Editing an antibody against a PIN domain protein

Target, a PIN domain-containing protein from the TACK group: MVEVHLDTDVLIDLIERKPLNEIISLMERYDFKISAVVFFEFMVGVYRTGRTYLKPLILNYIEVLPITREIADKSAEIEAELMKRGEPIDARNLMIASTAIVREAMLWTNNLKHFQRLKSYGLKLFNSRV

Starting antibody Fv: VH: DVQLQESGPSLVKPSQTLSLTCSVTGDSVASHKWSWIRKFPGNRLEYMGFVPPYEEPYYNPSLKSRISITRDTSKNQYYLDLNSVTTEDTATYYCANFRLSYWGQGTLVTVSA VL: DIVLTQSPATLSVTPGNSVSLSCRASQSIYFHLHWYQQKSHESPRLLIKYANILQSGIPSRFSGSGSGTDFTLSINSVETEDFGMYFCQQSNELPFTFGGGTKLEIK

The two are predicted to dock like this:
């Protein structure tokens, strides 16, 4: 199965805006993973709304990846280069992208404009139309 | 498809360590969480724990310091060690994925003097 | 630990009739309830996941309903291959727990 990382907006779309049977079917077709940053952003919303029953669903189907020293180092390297070009990027988005880059996986995002700049650093973007 | 197969001794003496191997094909031990479950005589099922890819293993508190679940990603195998067994540990032992949708055939382990 | 109580312990049925099996949780487990079949000398087989979603390859005569604490597995027009043990299992929290089972047997 193809490893596909989800950004936060895509995870919200999949979990909160589809019937449960469709969510389960999709999660069984792909090897979905999320960085710890995405898990943090999603779970803030879960705790704020009291929908804690979503946590077991996520953990049953999606592996949450740590932000390792290697991922942090890759993120810092890319940010330094972007800062030299006057094009800094949000740290959360950079760590999400670097997690996918280090794992040689694709990232599924609806925010293509922000992430396209990172393709030159090895980011691969997932086409969800399959 | 994912296939799991348990292997190990069918008879273990009291106070010894019960050691089992699960061989996985069709999926990666390195990439997912993998479980051990046992079924006692009388049809009672007990979830024993799992080994995850990126964190420490989870163990059922009922088994506490007696259980260890480890893995060897180069062989695509994971293991159960249950220490200091008694006759009450006689059961059929299953390996399974975390979602419990794929199960091994099960192996009966009898603990007897 | 979350206790799952299954009833009845044994259910005798003539093939062609319909049956319902009950699973009750000691606290709310929302929709995190799954149903398994286990025939003699076989491994458990997942039938229904998340209370009411049919697992791929399972006949449509099986269905699930319920949420919170009360769940039901229904078998419409029982066939001879359906006899065996049925277990519910919760995944709302660790450790995962199983019900004590219902034996479905020929009347």
């Amino acid at each position: 199965m193809v490893e596909v990382h989800l950004d936060t907006d895509v995870l919200i779309d999949l979990i909160e805006r589809k019937p449960l049977n469709e969510i389960i079917s999709l999660m069984e077709r792909y090897d979905f993973k999320i960085s710890a940053v995405v898990f943090f952003e999603f779970m803030v919303g879960v705790y704020r709304t009291g929908r804690t029953y979503l946590k077991p669903l996520i953990l049953n189907y999606i592996e949450v990846l740590p932000i390792t020293r290697e991922i942090a180092d890759k993120s810092a390297e890319i940010e330094a280069e972007l800062m030299k070009r006057g094009e800094p990027i949000d740290a959360r988005n950079l760590m999400i992208a670097s997690t996918a880059i280090v794992r040689e996986a694709m990232l599924w995002t609806n925010n293509l404009k922000h992430f396209q700049r990172l393709k030159s650093y090895g980011l691969k973007l997932f086409n969800s139309r399959v | 498809d994912v296939q799991l197969q348990e292997s190990g001794p069918s008879l273990v003496k009291p106070s010894q360590t019960l050691s089992l191997t699960c061989s996985v094909t069709g999926d990666s031990v390195a990439s997912h969480k993998w479980s051990w479950i046992r079924k006692f005589p009388g049809n009672r099922l007990e979830y024993m724990g799992f080994v995850p890819p990126y964190e420490e293993p989870y163990y059922n508190p009922s088994l506490k310091s007696r259980i260890s679940i480890t893995r060897d990603t180069s062989k695509n195998q994971y293991y159960l060690d249950l220490n200091s067994v008694t006759t009450e540990d006689t059961a059929t032992y299953y390996c399974a994925n975390f979602r419990l949708s794929y199960w091994g055939q099960g192996t009966l382990v009898t603990v007897s003097a | 630990d979350i206790v799952l109580t299954q009833s009845p312990a044994t259910l005798s049925v003539t093939p062609g009739n319909s049956v319902s099996l009950s699973c009750r949780a000691s606290q709310s487990i929302y929709f995190h309830l799954h149903w398994y079949q286990q025939k003699s000398h076989e491994s458990p087989r997942l039938l229904i996941k998340y209370a009411n979603i049919l697992q791929s390859g399972i006949p449509s005569r099986f269905s699930g309903s319920g949420s919170g604490t009360d769940f039901t597995l229904s078998i419409n027009s029982v066939e001879t291959e359906d006899f065996g043990m049925y277990f519910c299992q919760q995944s709302n929290e660790l450790p995962f727990t199983f019900g004590g089972g219902t034996k479905l047997e020929i009347k």

Heavy-chain residues (H:) and light-chain residues (L:) are numbered sequentially along each chain, and unprefixed residues are the target's. The site spans helical residues L20 to E28 and Y53 to Y61, neighboring strands, and R103. All structures and binding effects are computed, not measured. Each design edits the current lead, initially the starting antibody.

Problem: L:Y30 (CDR-L1) touches Y53, while L:Y50 (CDR-L2) covers L20, I24, L57 and Y61 and hydrogen-bonds to N60. What's the verdict on L:Y30F with L:Y50N?

Solution: Unfavorable, with far weaker predicted binding. No reliable pose emerges, but asparagine may cover that hydrophobic patch poorly.

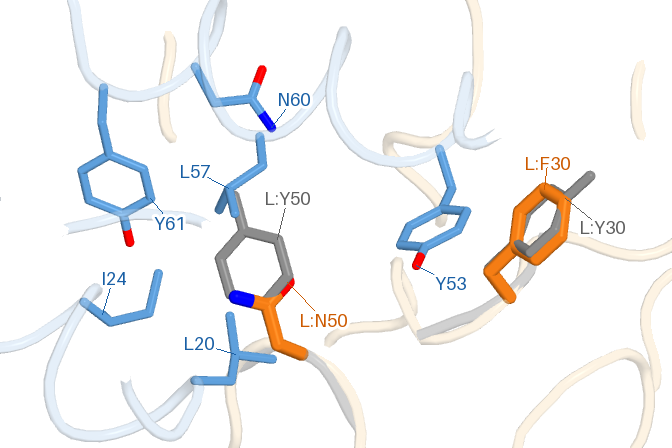
L:Y50N and L:Y30F overlaid on the starting pose near L20, I24 and Y53, with old side chains gray, new ones orange and target residues blue. Throughout, dashed lines are the polar contacts of just the one model drawn; the description keeps to bonds found in a majority of the models.

Problem: In CDR-L3, L:N92 grazes P56 and L:L94 has no steady contact. How's binding affected by L:N92Y with L:L94E?

Solution: Positively, in the prediction, and both edits carry forward. L:Y92 lies against Y53 and P56 while L:E94 makes no steady contact, so added ring contact is the likelier cause.

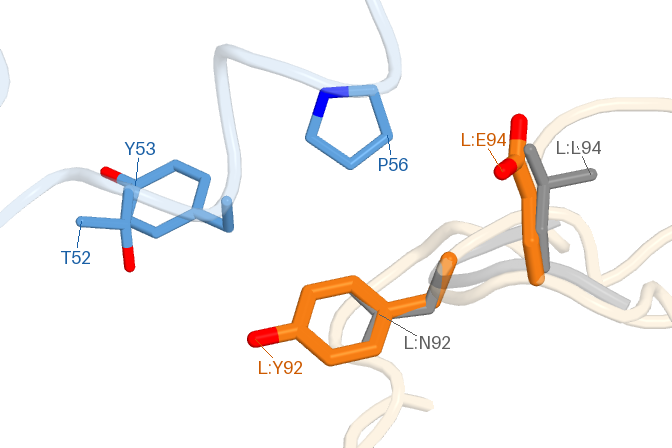
L:N92Y and L:L94E, with Y53 and P56.

Problem: H:F98 (CDR-H3) rests on N60, and framework residue L:K49 touches I24 and salt-bridges E28. Would I regret ordering H:F98N with L:K49R?

Solution: Probably, as predicted binding worsens. H:N98 bonds to N60's backbone and L:R49 keeps the bridge, but losing the I24 contact and H:K33's salt bridge to E63 may cost more.

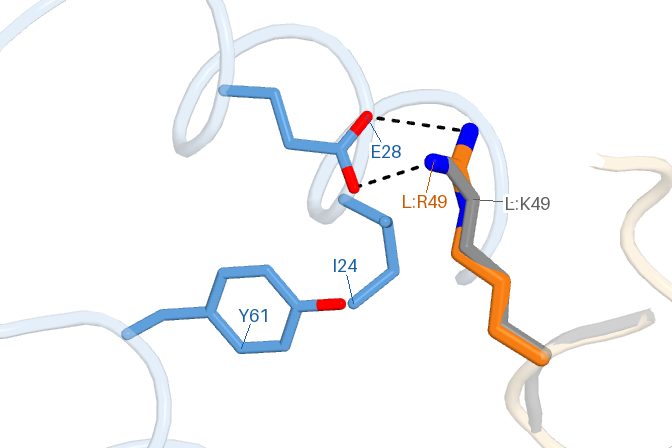
L:K49R with I24, E28 and Y61.

Problem: L:F31 (CDR-L1) touches L20 and Y53, and L:I53 (CDR-L2) touches L20, N21 and I24. Does L:F31L with L:I53V make the association less stable?

Solution: Yes, far less stable in the model. L:L31 only brushes L20 and L:V53 no longer reaches it, suggesting these smaller side chains leave the patch underfilled. H:K33's salt bridge also goes.

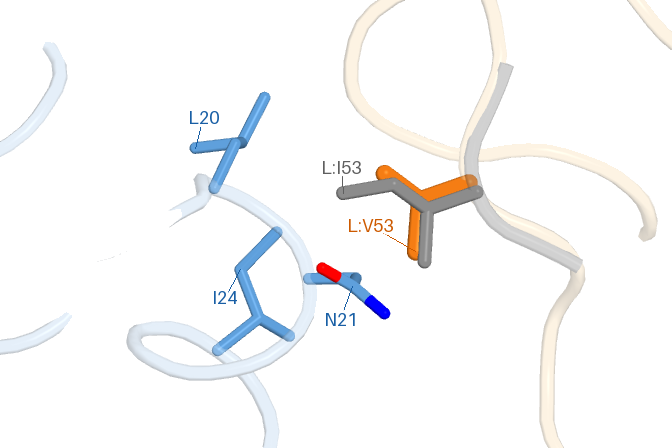
L:I53V with L20, N21 and I24.

Problem: H:S31 (CDR-H1) makes a backbone hydrogen bond with K33. L:H32 (CDR-L1) bonds to Y53's backbone and touches P56 and L57. Does H:S31T with L:H32Y strengthen or weaken the complex?

Solution: It is predicted to strengthen it, and both edits carry forward. H:T31 keeps its bond. L:Y32 adds contact with Y53 and a bond to L57's backbone, plausibly through its longer reach.

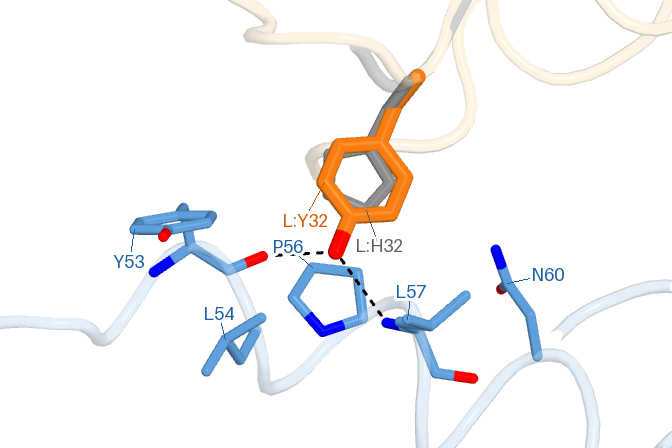
L:H32Y with Y53, P56 and L57.

Problem: H:Y54 (CDR-H2) touches L65 and P66 and hydrogen-bonds to R103, while L:F31 touches L20 and Y53. Which binds more strongly, H:Y54L with L:F31R or the current lead?

Solution: The lead, by a wide predicted margin. H:L54 retains only P66, and L:R31 only L20. Both rings probably supply useful contact surface.

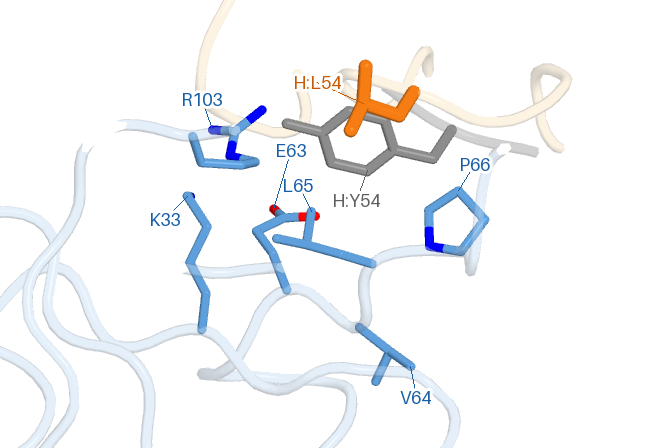
H:Y54L with L65, P66 and R103.

Problem: H:R99 (CDR-H3) touches Y61, and L:Y32 bonds to the backbone of Y53 and L57. What's the verdict on H:R99L with L:Y32F?

Solution: Unfavorable, with weaker computed binding. H:L99 touches N60 and Y61. L:F32 keeps the ring contacts but loses both hydrogen bonds, which points to the missing hydroxyl.

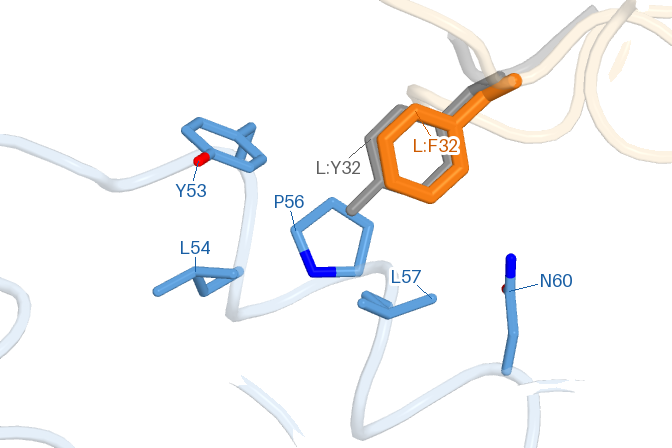
L:Y32F with Y53, P56 and L57.

Problem: H:F98 rests on N60, and L:Y30 on Y53. How's binding affected by H:F98H with L:Y30L?

Solution: Very negatively, the model predicts. The pose is too uncertain for contacts to explain why.

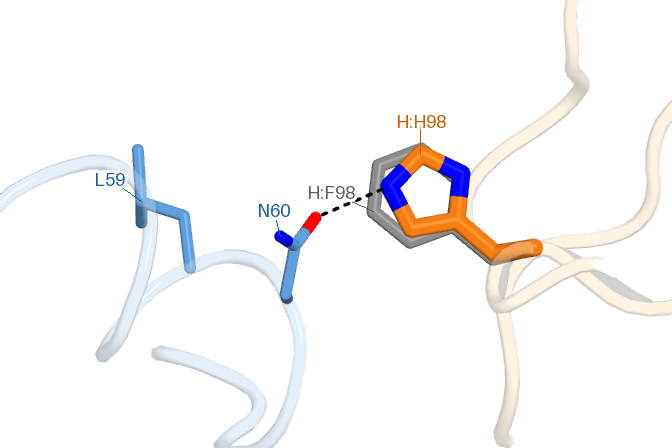
H:F98H with L59 and N60.

Problem: L:I53 touches L20, N21 and I24, and L:S91 (CDR-L3) hydrogen-bonds to N60. Would I regret ordering L:I53G with L:S91M?

Solution: Probably, as predicted binding is far worse. L:G53 loses all steady contact, and L:M91 merely grazes P56 and N60. Glycine likely leaves a gap, and methionine cannot replace serine's hydroxyl.

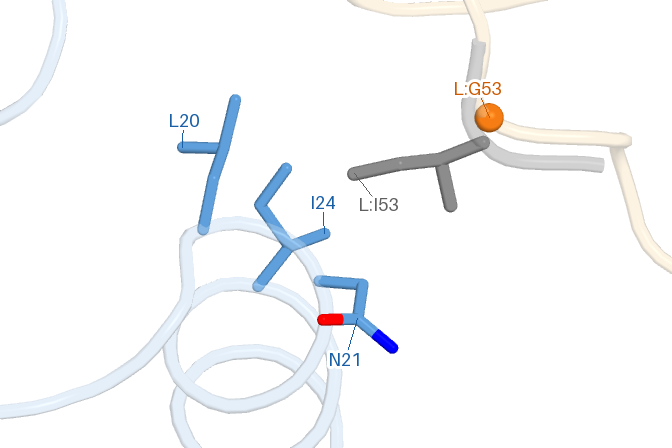
L:I53G with L20, N21 and I24.

Problem: H:H32 (CDR-H1) hydrogen-bonds to D31, and L:Y92 touches Y53 and P56. Does H:H32Y with L:Y92N make the association less stable?

Solution: Yes, it is modeled as less stable. H:Y32 bonds to Y61's backbone instead of D31, and L:N92 only skims P56. This reversal supports a ring at L:92, without isolating its effect.

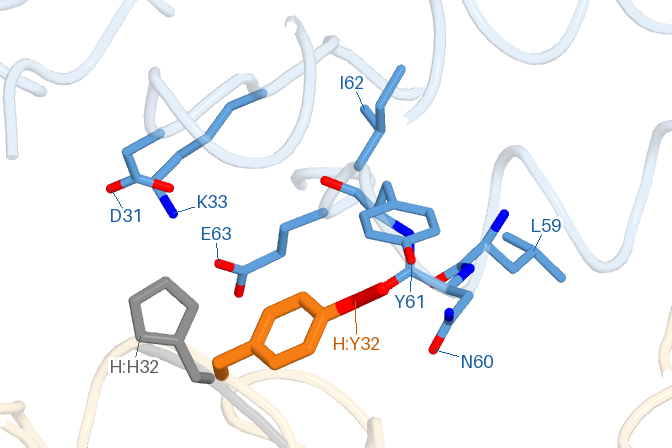
H:H32Y with D31, Y61 and E63.

Problem: H:T31 makes a backbone bond with K33, and L:Y32 bonds to the backbone of Y53 and L57. Does H:T31K with L:Y32W strengthen or weaken the complex?

Solution: It greatly weakens the predicted complex. H:K31 hardly meets K33 or E63, and L:W32 touches P56, L57 and Y61 without either bond. Tryptophan's bulk may also disturb its surroundings, since L:F31 loses Y53.

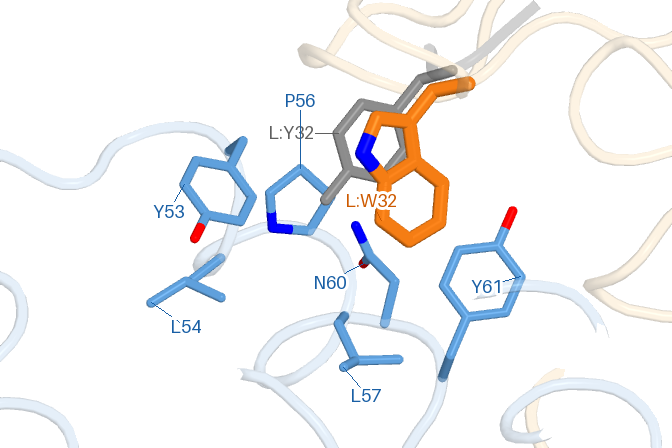
L:Y32W with P56, L57 and Y61.

Problem: H:F98 rests on N60, while L:Y50 touches I24, L57 and Y61 and hydrogen-bonds to N60. Which binds more strongly, H:F98H with L:Y50L or the current lead?

Solution: The variant is predicted stronger, and both edits carry forward. H:H98 now bonds to N60, and L:L50 covers L20, I24 and Y61, suggesting that hydrophobic bulk suffices there. H:Y54 loses its R103 bond. This result also makes L:Y30L the likelier culprit in the earlier H:F98H design.

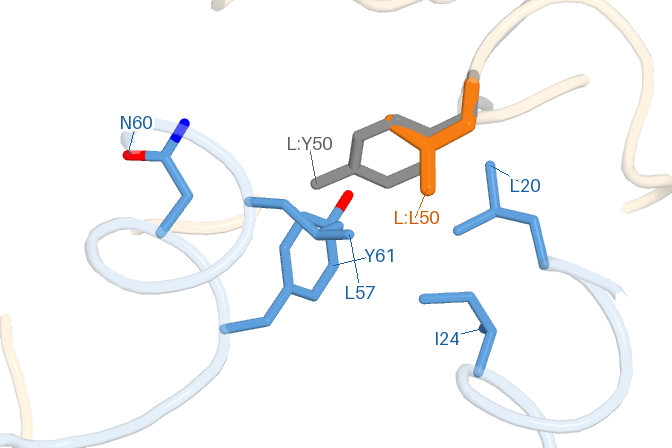
L:Y50L with L20, I24 and Y61.

Problem: H:R99 touches Y61 and now bonds to its backbone, while L:Y30 touches Y53. What's the verdict on H:R99K with L:Y30R?

Solution: Unfavorable, with far weaker predicted binding. Both new residues keep those neighbors, but the backbone bond goes and L:Y92 loses P56. Lysine may lack arginine's reach, though the contacts only partly explain so large a drop.

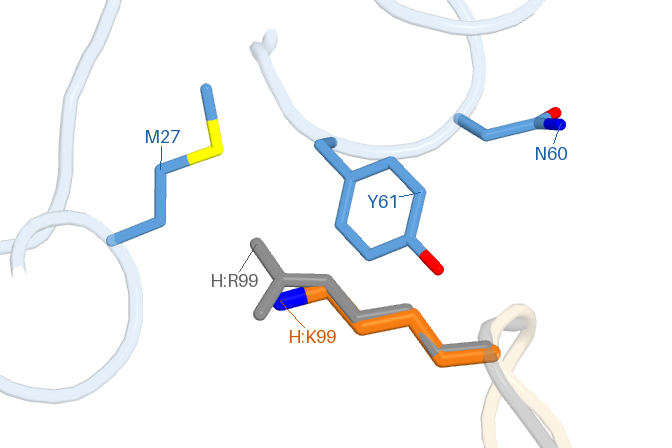
H:R99K with N60 and Y61.

Problem: H:H32 bonds to D31 and touches E63, while L:Y30 touches Y53. How's binding affected by H:H32N with L:Y30I?

Solution: Negatively, in the prediction. H:N32 only brushes D31 and K33, perhaps being too short. L:I30 still meets Y53, but L:F31 and L:Y92 lose it, hinting that L:Y30 supports its neighboring rings.

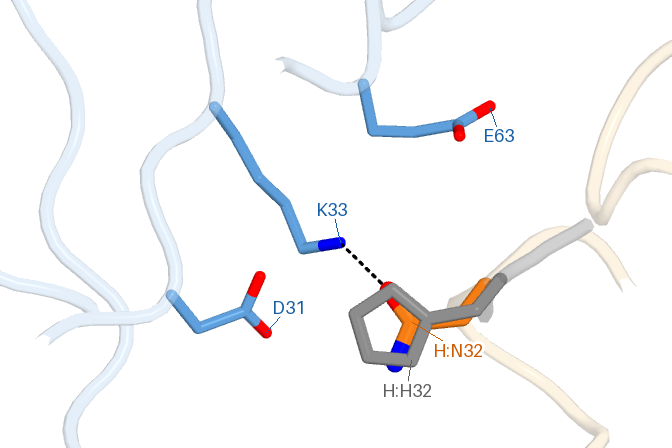
H:H32N with D31, K33 and E63.

The best design carries H:S31T, H:F98H, L:H32Y, L:Y50L, L:N92Y and L:L94E, and has a confidently modeled interface with far better predicted binding than the start: VH: DVQLQESGPSLVKPSQTLSLTCSVTGDSVATHKWSWIRKFPGNRLEYMGFVPPYEEPYYNPSLKSRISITRDTSKNQYYLDLNSVTTEDTATYYCANHRLSYWGQGTLVTVSA VL: DIVLTQSPATLSVTPGNSVSLSCRASQSIYFYLHWYQQKSHESPRLLIKLANILQSGIPSRFSGSGSGTDFTLSINSVETEDFGMYFCQQSYEEPFTFGGGTKLEIK

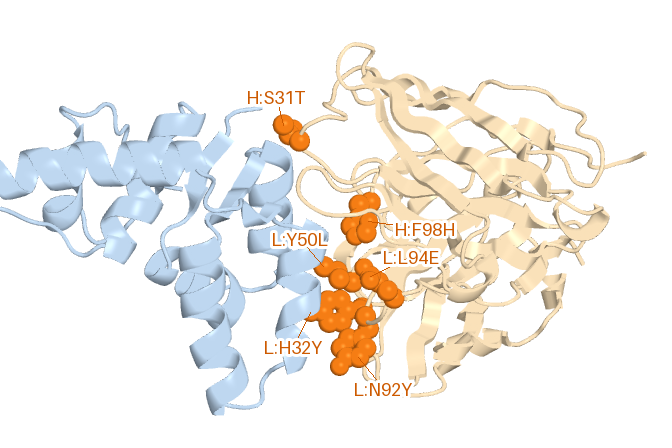
The final complex, with the target pale blue, the antibody pale orange and changed side chains as orange spheres.

Edits came in pairs, so lessons about single positions are inferences. The predictions favor aromatic rings at L:30, L:31 and L:92 around Y53, and tyrosine at L:32 to bond with the helix backbone. The L20 and I24 patch suits substantial hydrophobic side chains such as L:L50 and L:I53, with L:K49 pairing with E28. Polar partners suit N60 (H:H98 and L:S91), Y61's backbone (H:R99) and D31 (H:H32), while H:Y54 covers L65 and P66.

The predictions disfavor shrinking L:I53, putting asparagine at L:50, swapping L:Y32 for phenylalanine or tryptophan, and replacing L:Y30, L:F31, H:H32 or H:R99.